# Fitting a nanobody around an aspartate-rich loop

Just past the end of a lysine-rich helix, an aspartate starts an acidic loop on the target, an ImmA/IrrE family metallo-endopeptidase from Clostridium. In the starting nanobody, the CDR2 backbone hydrogen-bonded to this aspartate, while CDR3 lay along the helix.

Target sequence: MYIENYVKKSINKLIKKYDTDDMIDIVYNNKNLCIYFCKLTKNLNGYYKYLSPKQQLLVVNENLSKQGKQCALFHEYGHCLLKHKGKTFSNSISGAYTKEEYEADMVSAYMFIVHNSIDNERINEIVLPPRVMYLVCKFLK

Starting nanobody: DVQLQASGGGSVQAGGSLRLSCVASQNLSENSPSGWYRQVPGSQRERVALIGVKKIEYAGSVEGRFTISRDNAKNSIYLQMNNLKPEDSAVYYCRALHEEWYWGQGTQVTVSS

Modelled complex:
Amino acid sequence: MYIENYVKKSINKLIKKYDTDDMIDIVYNNKNLCIYFCKLTKNLNGYYKYLSPKQQLLVVNENLSKQGKQCALFHEYGHCLLKHKGKTFSNSISGAYTKEEYEADMVSAYMFIVHNSIDNERINEIVLPPRVMYLVCKFLK
Amino acid sequence: DVQLQASGGGSVQAGGSLRLSCVASQNLSENSPSGWYRQVPGSQRERVALIGVKKIEYAGSVEGRFTISRDNAKNSIYLQMNNLKPEDSAVYYCRALHEEWYWGQGTQVTVSS
């Protein structure tokens, strides 16, 4: 419950700061991120790597669907927002579901809801990873 | 909690005009974005117009035809829709950020050819 409210408050603060509900624009307004869409292995949706405060890498698998790319982008941005500095690349490759991965999924779910104006009436038209989909449903209750 | 009440929908012939109103139960902050969205059955809800402190944004399909405005004294936001087209037919929803996001109930706009 605490992390859910923290994620909502953090994103809503950025919405007010940039005067927009376009979550992609919010991600790209972070000038410390180098953002790339590249071919990755089919088991890897993306990764985030913290090199320094001014040099952070965010990579998304270009072969994902449109909704999948958004979800992956917001997930990796979640690591940046929540300051997950040292373990995100390794976790992405190993597939382990850590607390940091759970928190990044929460950021992804909330940003996806805001960006796509999702409500309960449209939830059946979304195709997202099951872990993120669960969190989308949780935010909407 | 904030309640949003949208009104002003109806049926109109192509080329006509409608004005949608959305009244909030509490004062909406000038520093919080508010907007209008629309939804056609079978499609995702899309942003039509957003009004914030620094900027107003329109969907490309409505730019030049629709105008969003805000009257803080009346806790209201408006959407003036001119030169309506059949493809503008949809349920229109207002939305505002006031600590949390709130949706209004929809108002139907139907544009016949």

All structures and binding effects described here were predicted by computation, and none was measured. Numbering is sequential along each chain, with no antibody scheme. Every change was made to the nanobody, and each candidate was compared with the working design, the best one up to that point.

## CDR3 and CDR2 along the helix and loop

The first candidate combined H98D, E100D and W101I in CDR3. H98 had no steady contact, E100 formed a salt bridge with target K8, and W101 rested on target I15. Computed binding went up, and this became the working design. D98 gained a salt bridge to target K16 and a backbone hydrogen bond to N12, D100 kept the K8 bridge, and I101 packed against target Y110. Acidic side chains plausibly suit this lysine-rich helix, though the three changes share the credit.

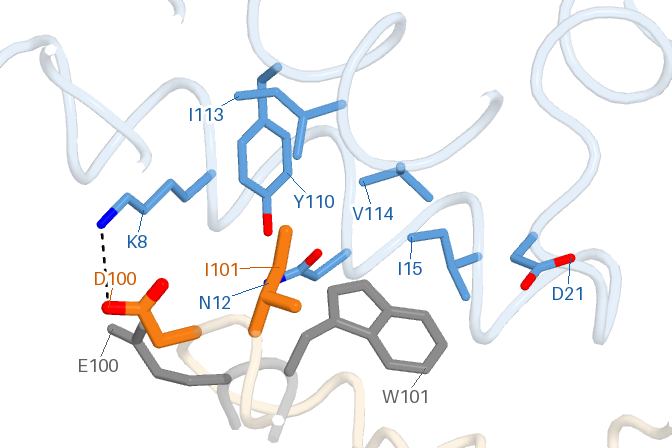
W101I and E100D near target K8, I15 and Y110, with old side chains in gray, new ones in orange and target residues in blue. Each close-up shows one of several predicted models, with close polar atoms joined by dashes; the text goes by what most predictions agree on, which may be fewer bonds.

Next came L50D and K55R in CDR2, with L97W in CDR3. L50 had touched target T20 and D21, K55 had bonded to Y18 and D19, and L97 had leaned on I15. Computed binding fell sharply, and the candidate was dropped. No reliable complex emerged, so any explanation is tentative: D50 may have been repelled by target D21, or tryptophan may have been too bulky beside I15.

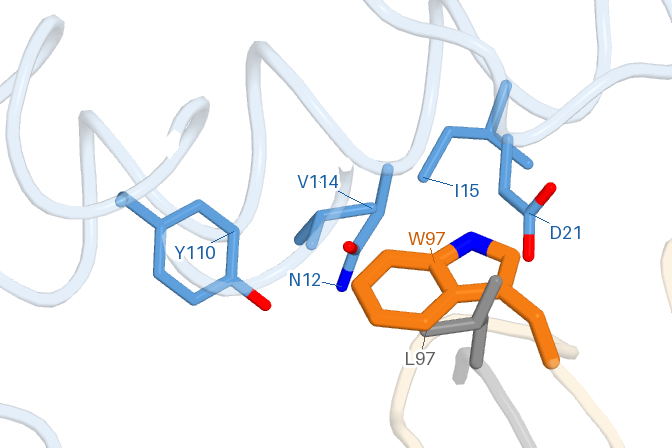
L97W beside target N12, I15 and V114.

L97I, D100E and I101V altered the CDR3 residues touching target I15, K8 and Y110, respectively. Computed binding held level, so the working design stayed. I97 contacted N12 and I15, E100 still paired with K8, and V101 only grazed Y110 and V114. Keeping each side chain's chemical character probably made these swaps tolerable.

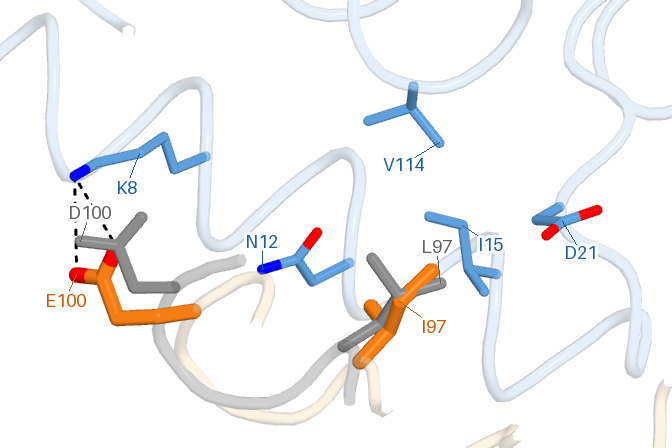
L97I and D100E with target K8, N12 and I15.

## CDR1 and CDR3 around I15, K16 and N12

P33L replaced a CDR1 proline that sat against target I15. Computed binding went up by a large margin, and the leucine was carried forward. L33 kept I15 and also reached D19, T20 and D21. Elsewhere, binder N31 met target K16 and W103 met D119, while binder L50 and E57 let go of T20. The longer side chain likely filled space between helix and loop that proline could not reach.

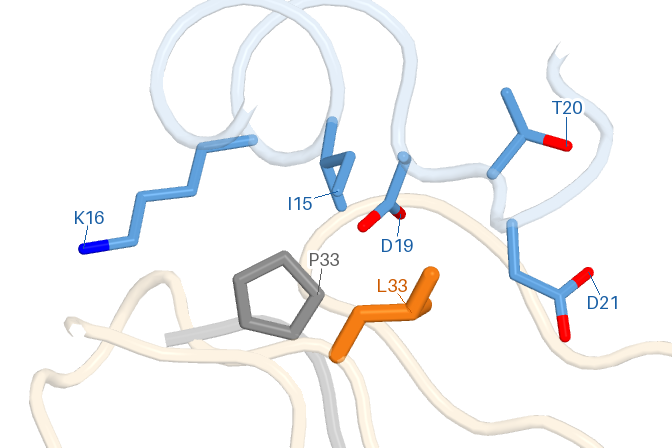
P33L among target I15, D19, T20 and D21.

The following candidate paired N31G, in CDR1, with E99D, in CDR3. N31 had packed against target K16, and the backbone of E99 had bonded to N12. Up went computed binding, and both changes joined the working design. G31 merely brushed K16, and D99 kept the N12 bond. New contacts arose elsewhere: binder R45 bridged to target E121, L97 packed on V114, and D100 nestled against K8. The benefit may have been an indirect settling of the interface, attributable to neither change alone.

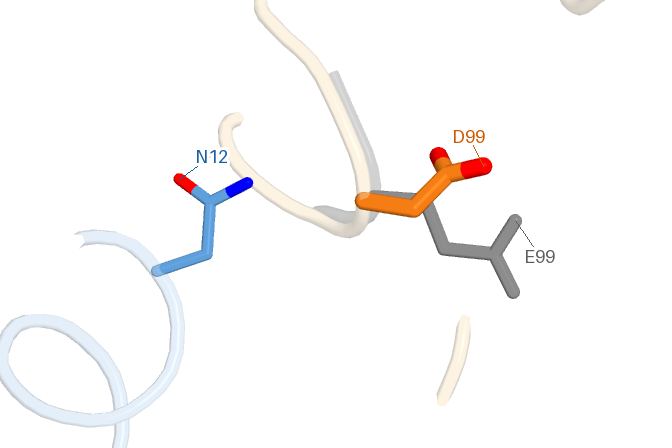
E99D next to target N12.

E57D, D99E and D100E adjusted the lengths of acidic side chains. E57 in CDR2 had no lasting contact, D99 bonded to target N12, and D100 both packed and paired with K8. Computed binding went down, and the set was discarded. D57 stayed free, and the N12 bond and K8 bridge survived. However, the packing on K8 disappeared, along with the D98 bridge to target K16, the L97 contact with V114 and the I101 contact with I113. Two adjacent glutamates may have unsettled CDR3.

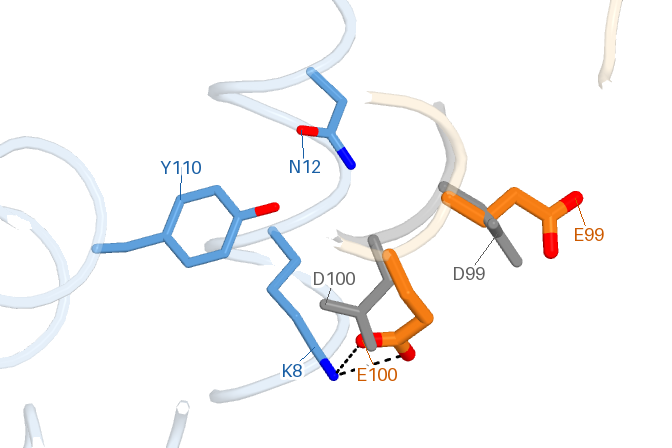
D99E and D100E near target K8, N12 and Y110.

## CDR2 and CDR1 at the end of the helix

K54R changed a CDR2 lysine that lay against target D19 and bonded to it through the backbone. Computed binding was essentially unchanged, and lysine stayed. Arginine preserved those contacts, added a salt bridge to D19, and hydrogen-bonded to the backbone of target K16 and K17. Such polar contacts compete with water, which may explain why they brought no gain.

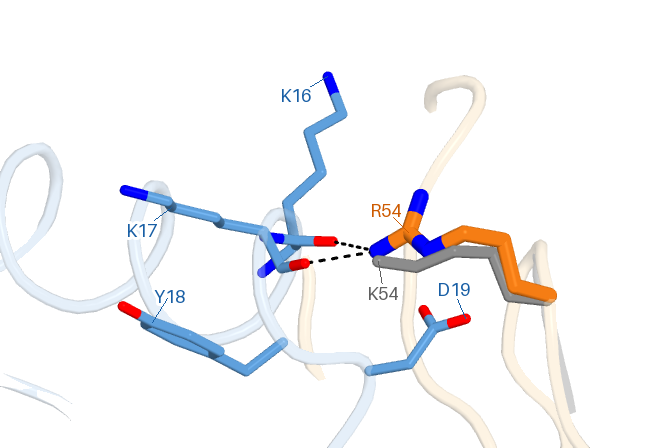
K54R with target K16, K17 and D19.

S32N, V53Y and D99T touched all three CDRs. S32 had skimmed target K16, while V53 and D99 bonded through their backbones to D19 and N12. There was no clear movement in computed binding, and nothing was kept. N32 had no steady partner, both backbone bonds persisted, and binder R47 gained a bond to the backbone of target H115. Main-chain bonds can outlast a side-chain swap, which probably accounts for the tolerance.

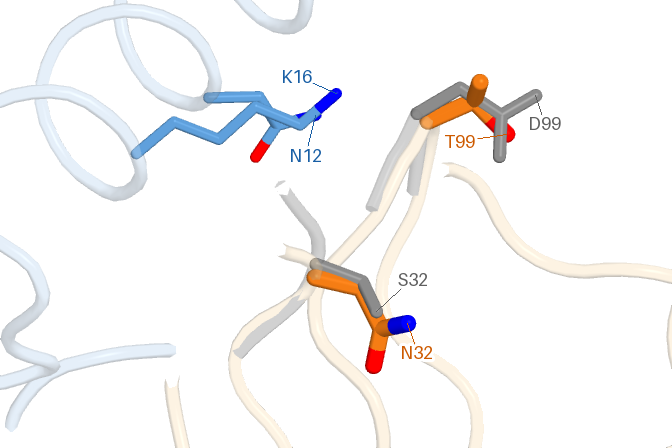
D99T and S32N near target N12 and K16.

In CDR1, S29L was tried with L33I. S29 had hydrogen-bonded to target K16, and L33 had spanned I15, D19, T20 and D21. Computed binding declined, so both were rejected. L29 lost its hold on K16 and I33 reached only I15 and D19, although binder L50 picked up T20 and R45 picked up S117. The missing hydroxyl, isoleucine's earlier branching, or both could be responsible.

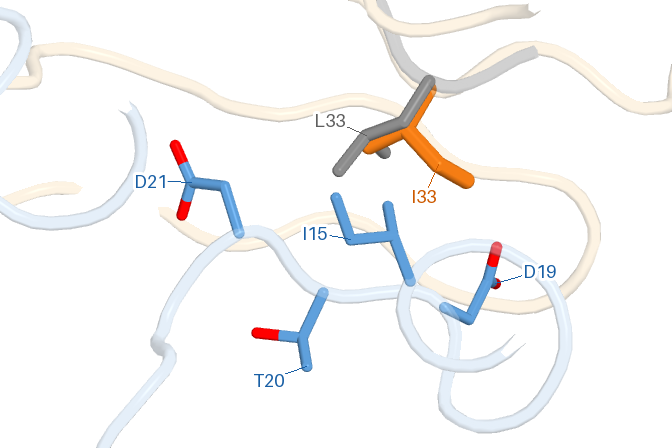
L33I facing target I15, D19, T20 and D21.

G52T and K55R both faced target D19 from CDR2. G52 had hardly touched it, whereas K55 packed against it and made a backbone bond. Computed binding stayed about where it was, and the working design stood. T52 packed and hydrogen-bonded with D19, R55 formed a salt bridge to it, and binder L97 reached D21. Meanwhile L33 lost D19, and binder Y37 lost its bond to D21. Gains and losses apparently balanced.

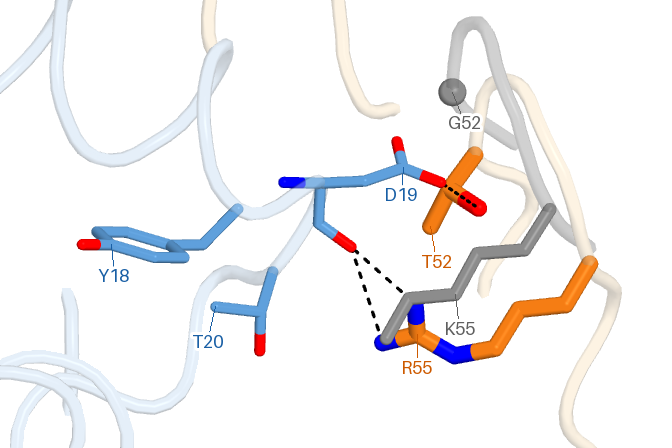
G52T and K55R around target Y18, D19 and T20.

G52T was then tested alone, again replacing the glycine that grazed target D19. It left computed binding flat and was not adopted. Threonine engaged D19 as before, and binder Y93 and L97 gained contacts with E121 and D21, but both L33 and K55 lost D19. The threonine seemed to take over its neighbors' hold on the aspartate.

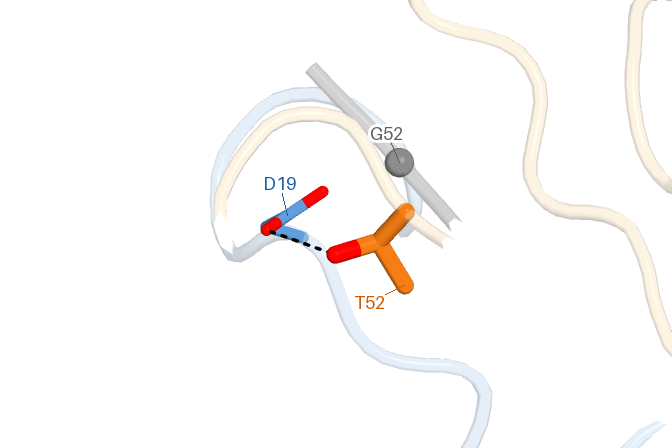
G52T beside target D19.

G31D placed an acid where the CDR1 glycine only skirted target K16. Computed binding barely moved, and glycine remained. D31 packed against K16 and formed a salt bridge, but the contacts gained with N31G and E99D vanished: binder R45 with target E121, L97 with V114, and the packing of D100 on K8. A local gain was probably offset farther away.

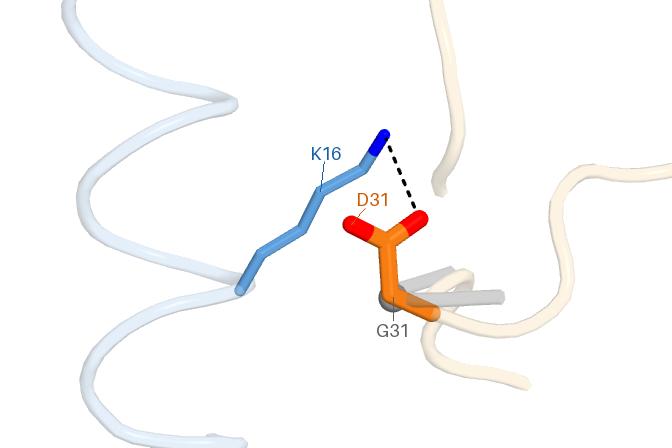
G31D next to target K16.

K54R and K55R together replaced the CDR2 lysines that lay against target D19 and bonded to it through their backbones. Once more computed binding held steady, and the lysines were retained. R54 bridged to D19, and the arginines bonded to the target backbone from K16 through D19, while binder R45 lost its bridge to E121. Lysine and arginine appeared interchangeable here.

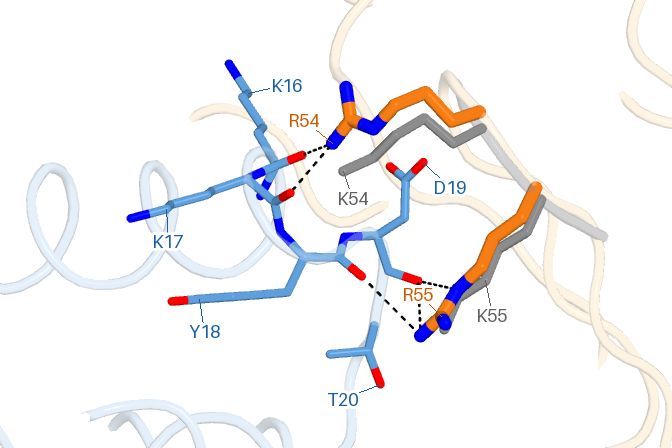
K54R and K55R along target K16, K17, Y18 and D19.

## CDR2 and CDR3 from D21 to K8

L50Y exchanged the CDR2 leucine resting on target D21 for an aromatic residue. This sent computed binding down, and leucine stayed. Tyrosine hydrogen-bonded to the backbone of target D19 but no longer packed on D21. The new bond presumably could not make up for the lost fit.

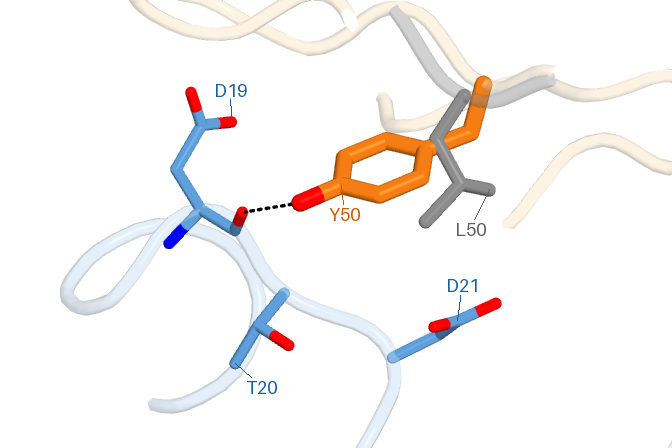
L50Y near target D19, T20 and D21.

Another candidate carried G52F, L97N and D98L. G52 had sat at the edge of target D19, L97 had packed on I15 and V114, and D98 had held N12 and K16. Computed binding dropped steeply, and all three were abandoned. The complex could not be modelled with confidence. Crowding by phenylalanine, a polar residue on a hydrophobic patch and a missing charge beside K16 are all possible causes.

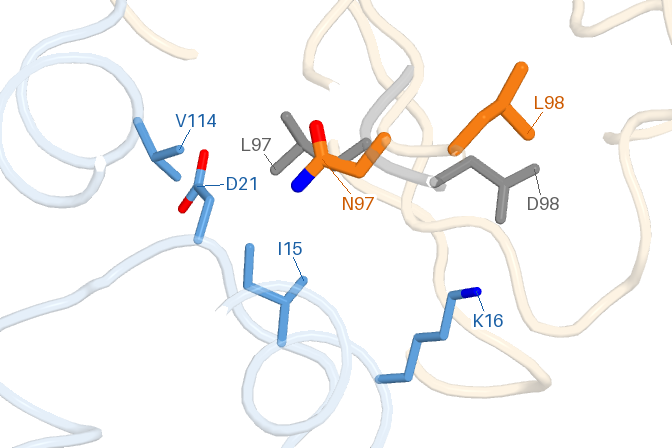
L97N and D98L laid onto the working design's pose, with target I15, K16 and V114.

K54I, D98W and D100N each removed a charge. K54 had lain against target D19, while D98 and D100 had formed salt bridges with K16 and K8. Computed binding went down, leaving the working design in place. The backbone bonds from positions 54 and 98 survived, and binder R95 gained packing on V114, but I54 stopped packing on D19 and N100 made only glancing contacts. Both salt bridges were gone, a likely though unisolated cause.

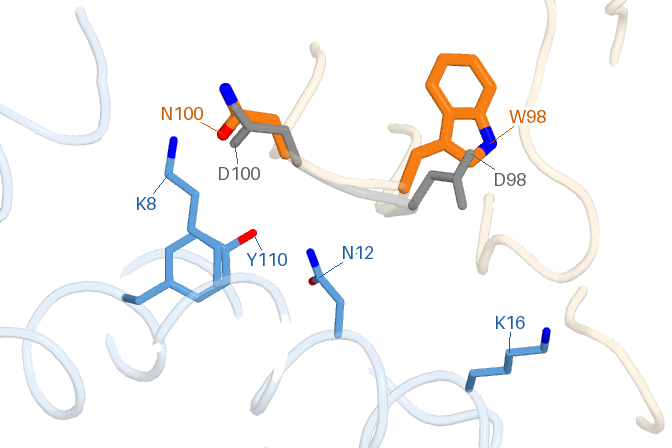
D98W and D100N with target K8, N12 and K16.

## What the target wants

The best design overall carried N31G, P33L, H98D, E99D, E100D and W101I. Its computed binding was far above that of the starting nanobody, and its interface was predicted with confidence.

Final nanobody: DVQLQASGGGSVQAGGSLRLSCVASQNLSEGSLSGWYRQVPGSQRERVALIGVKKIEYAGSVEGRFTISRDNAKNSIYLQMNNLKPEDSAVYYCRALDDDIYWGQGTQVTVSS

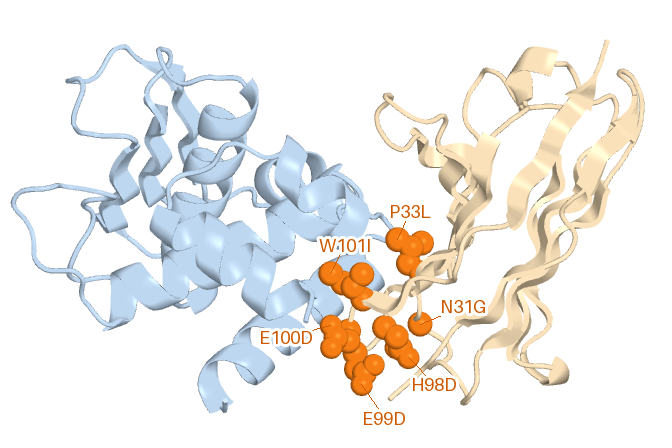
The final complex, with the target in pale blue, the nanobody in pale orange and the side chains that differ from the start as orange spheres.

Most clearly, the predictions favor leucine at binder position 33, spanning target I15 and the D19 to D21 loop. They also favor leucine at 50 against D21. With the caution that these changes came in groups, they support aspartates at 98 and 100 facing K16 and K8, and aliphatic side chains at 97 and 101 on the patch formed by I15, Y110, I113 and V114.

Binder positions 53 to 55 hold target D19 largely through their backbone, as 99 holds N12, and they tolerated several substitutions. Binder S29 bonds to K16. The unchanged Y37, R47 and R95 supply polar partners for target D21, and R45 does so for D119 and E121.

The predictions argue against tyrosine at 50 and, less directly, against stripping the CDR3 charges or making 97 bulky or polar. Extra salt bridges from positions 31, 54 and 55 brought no computed gain.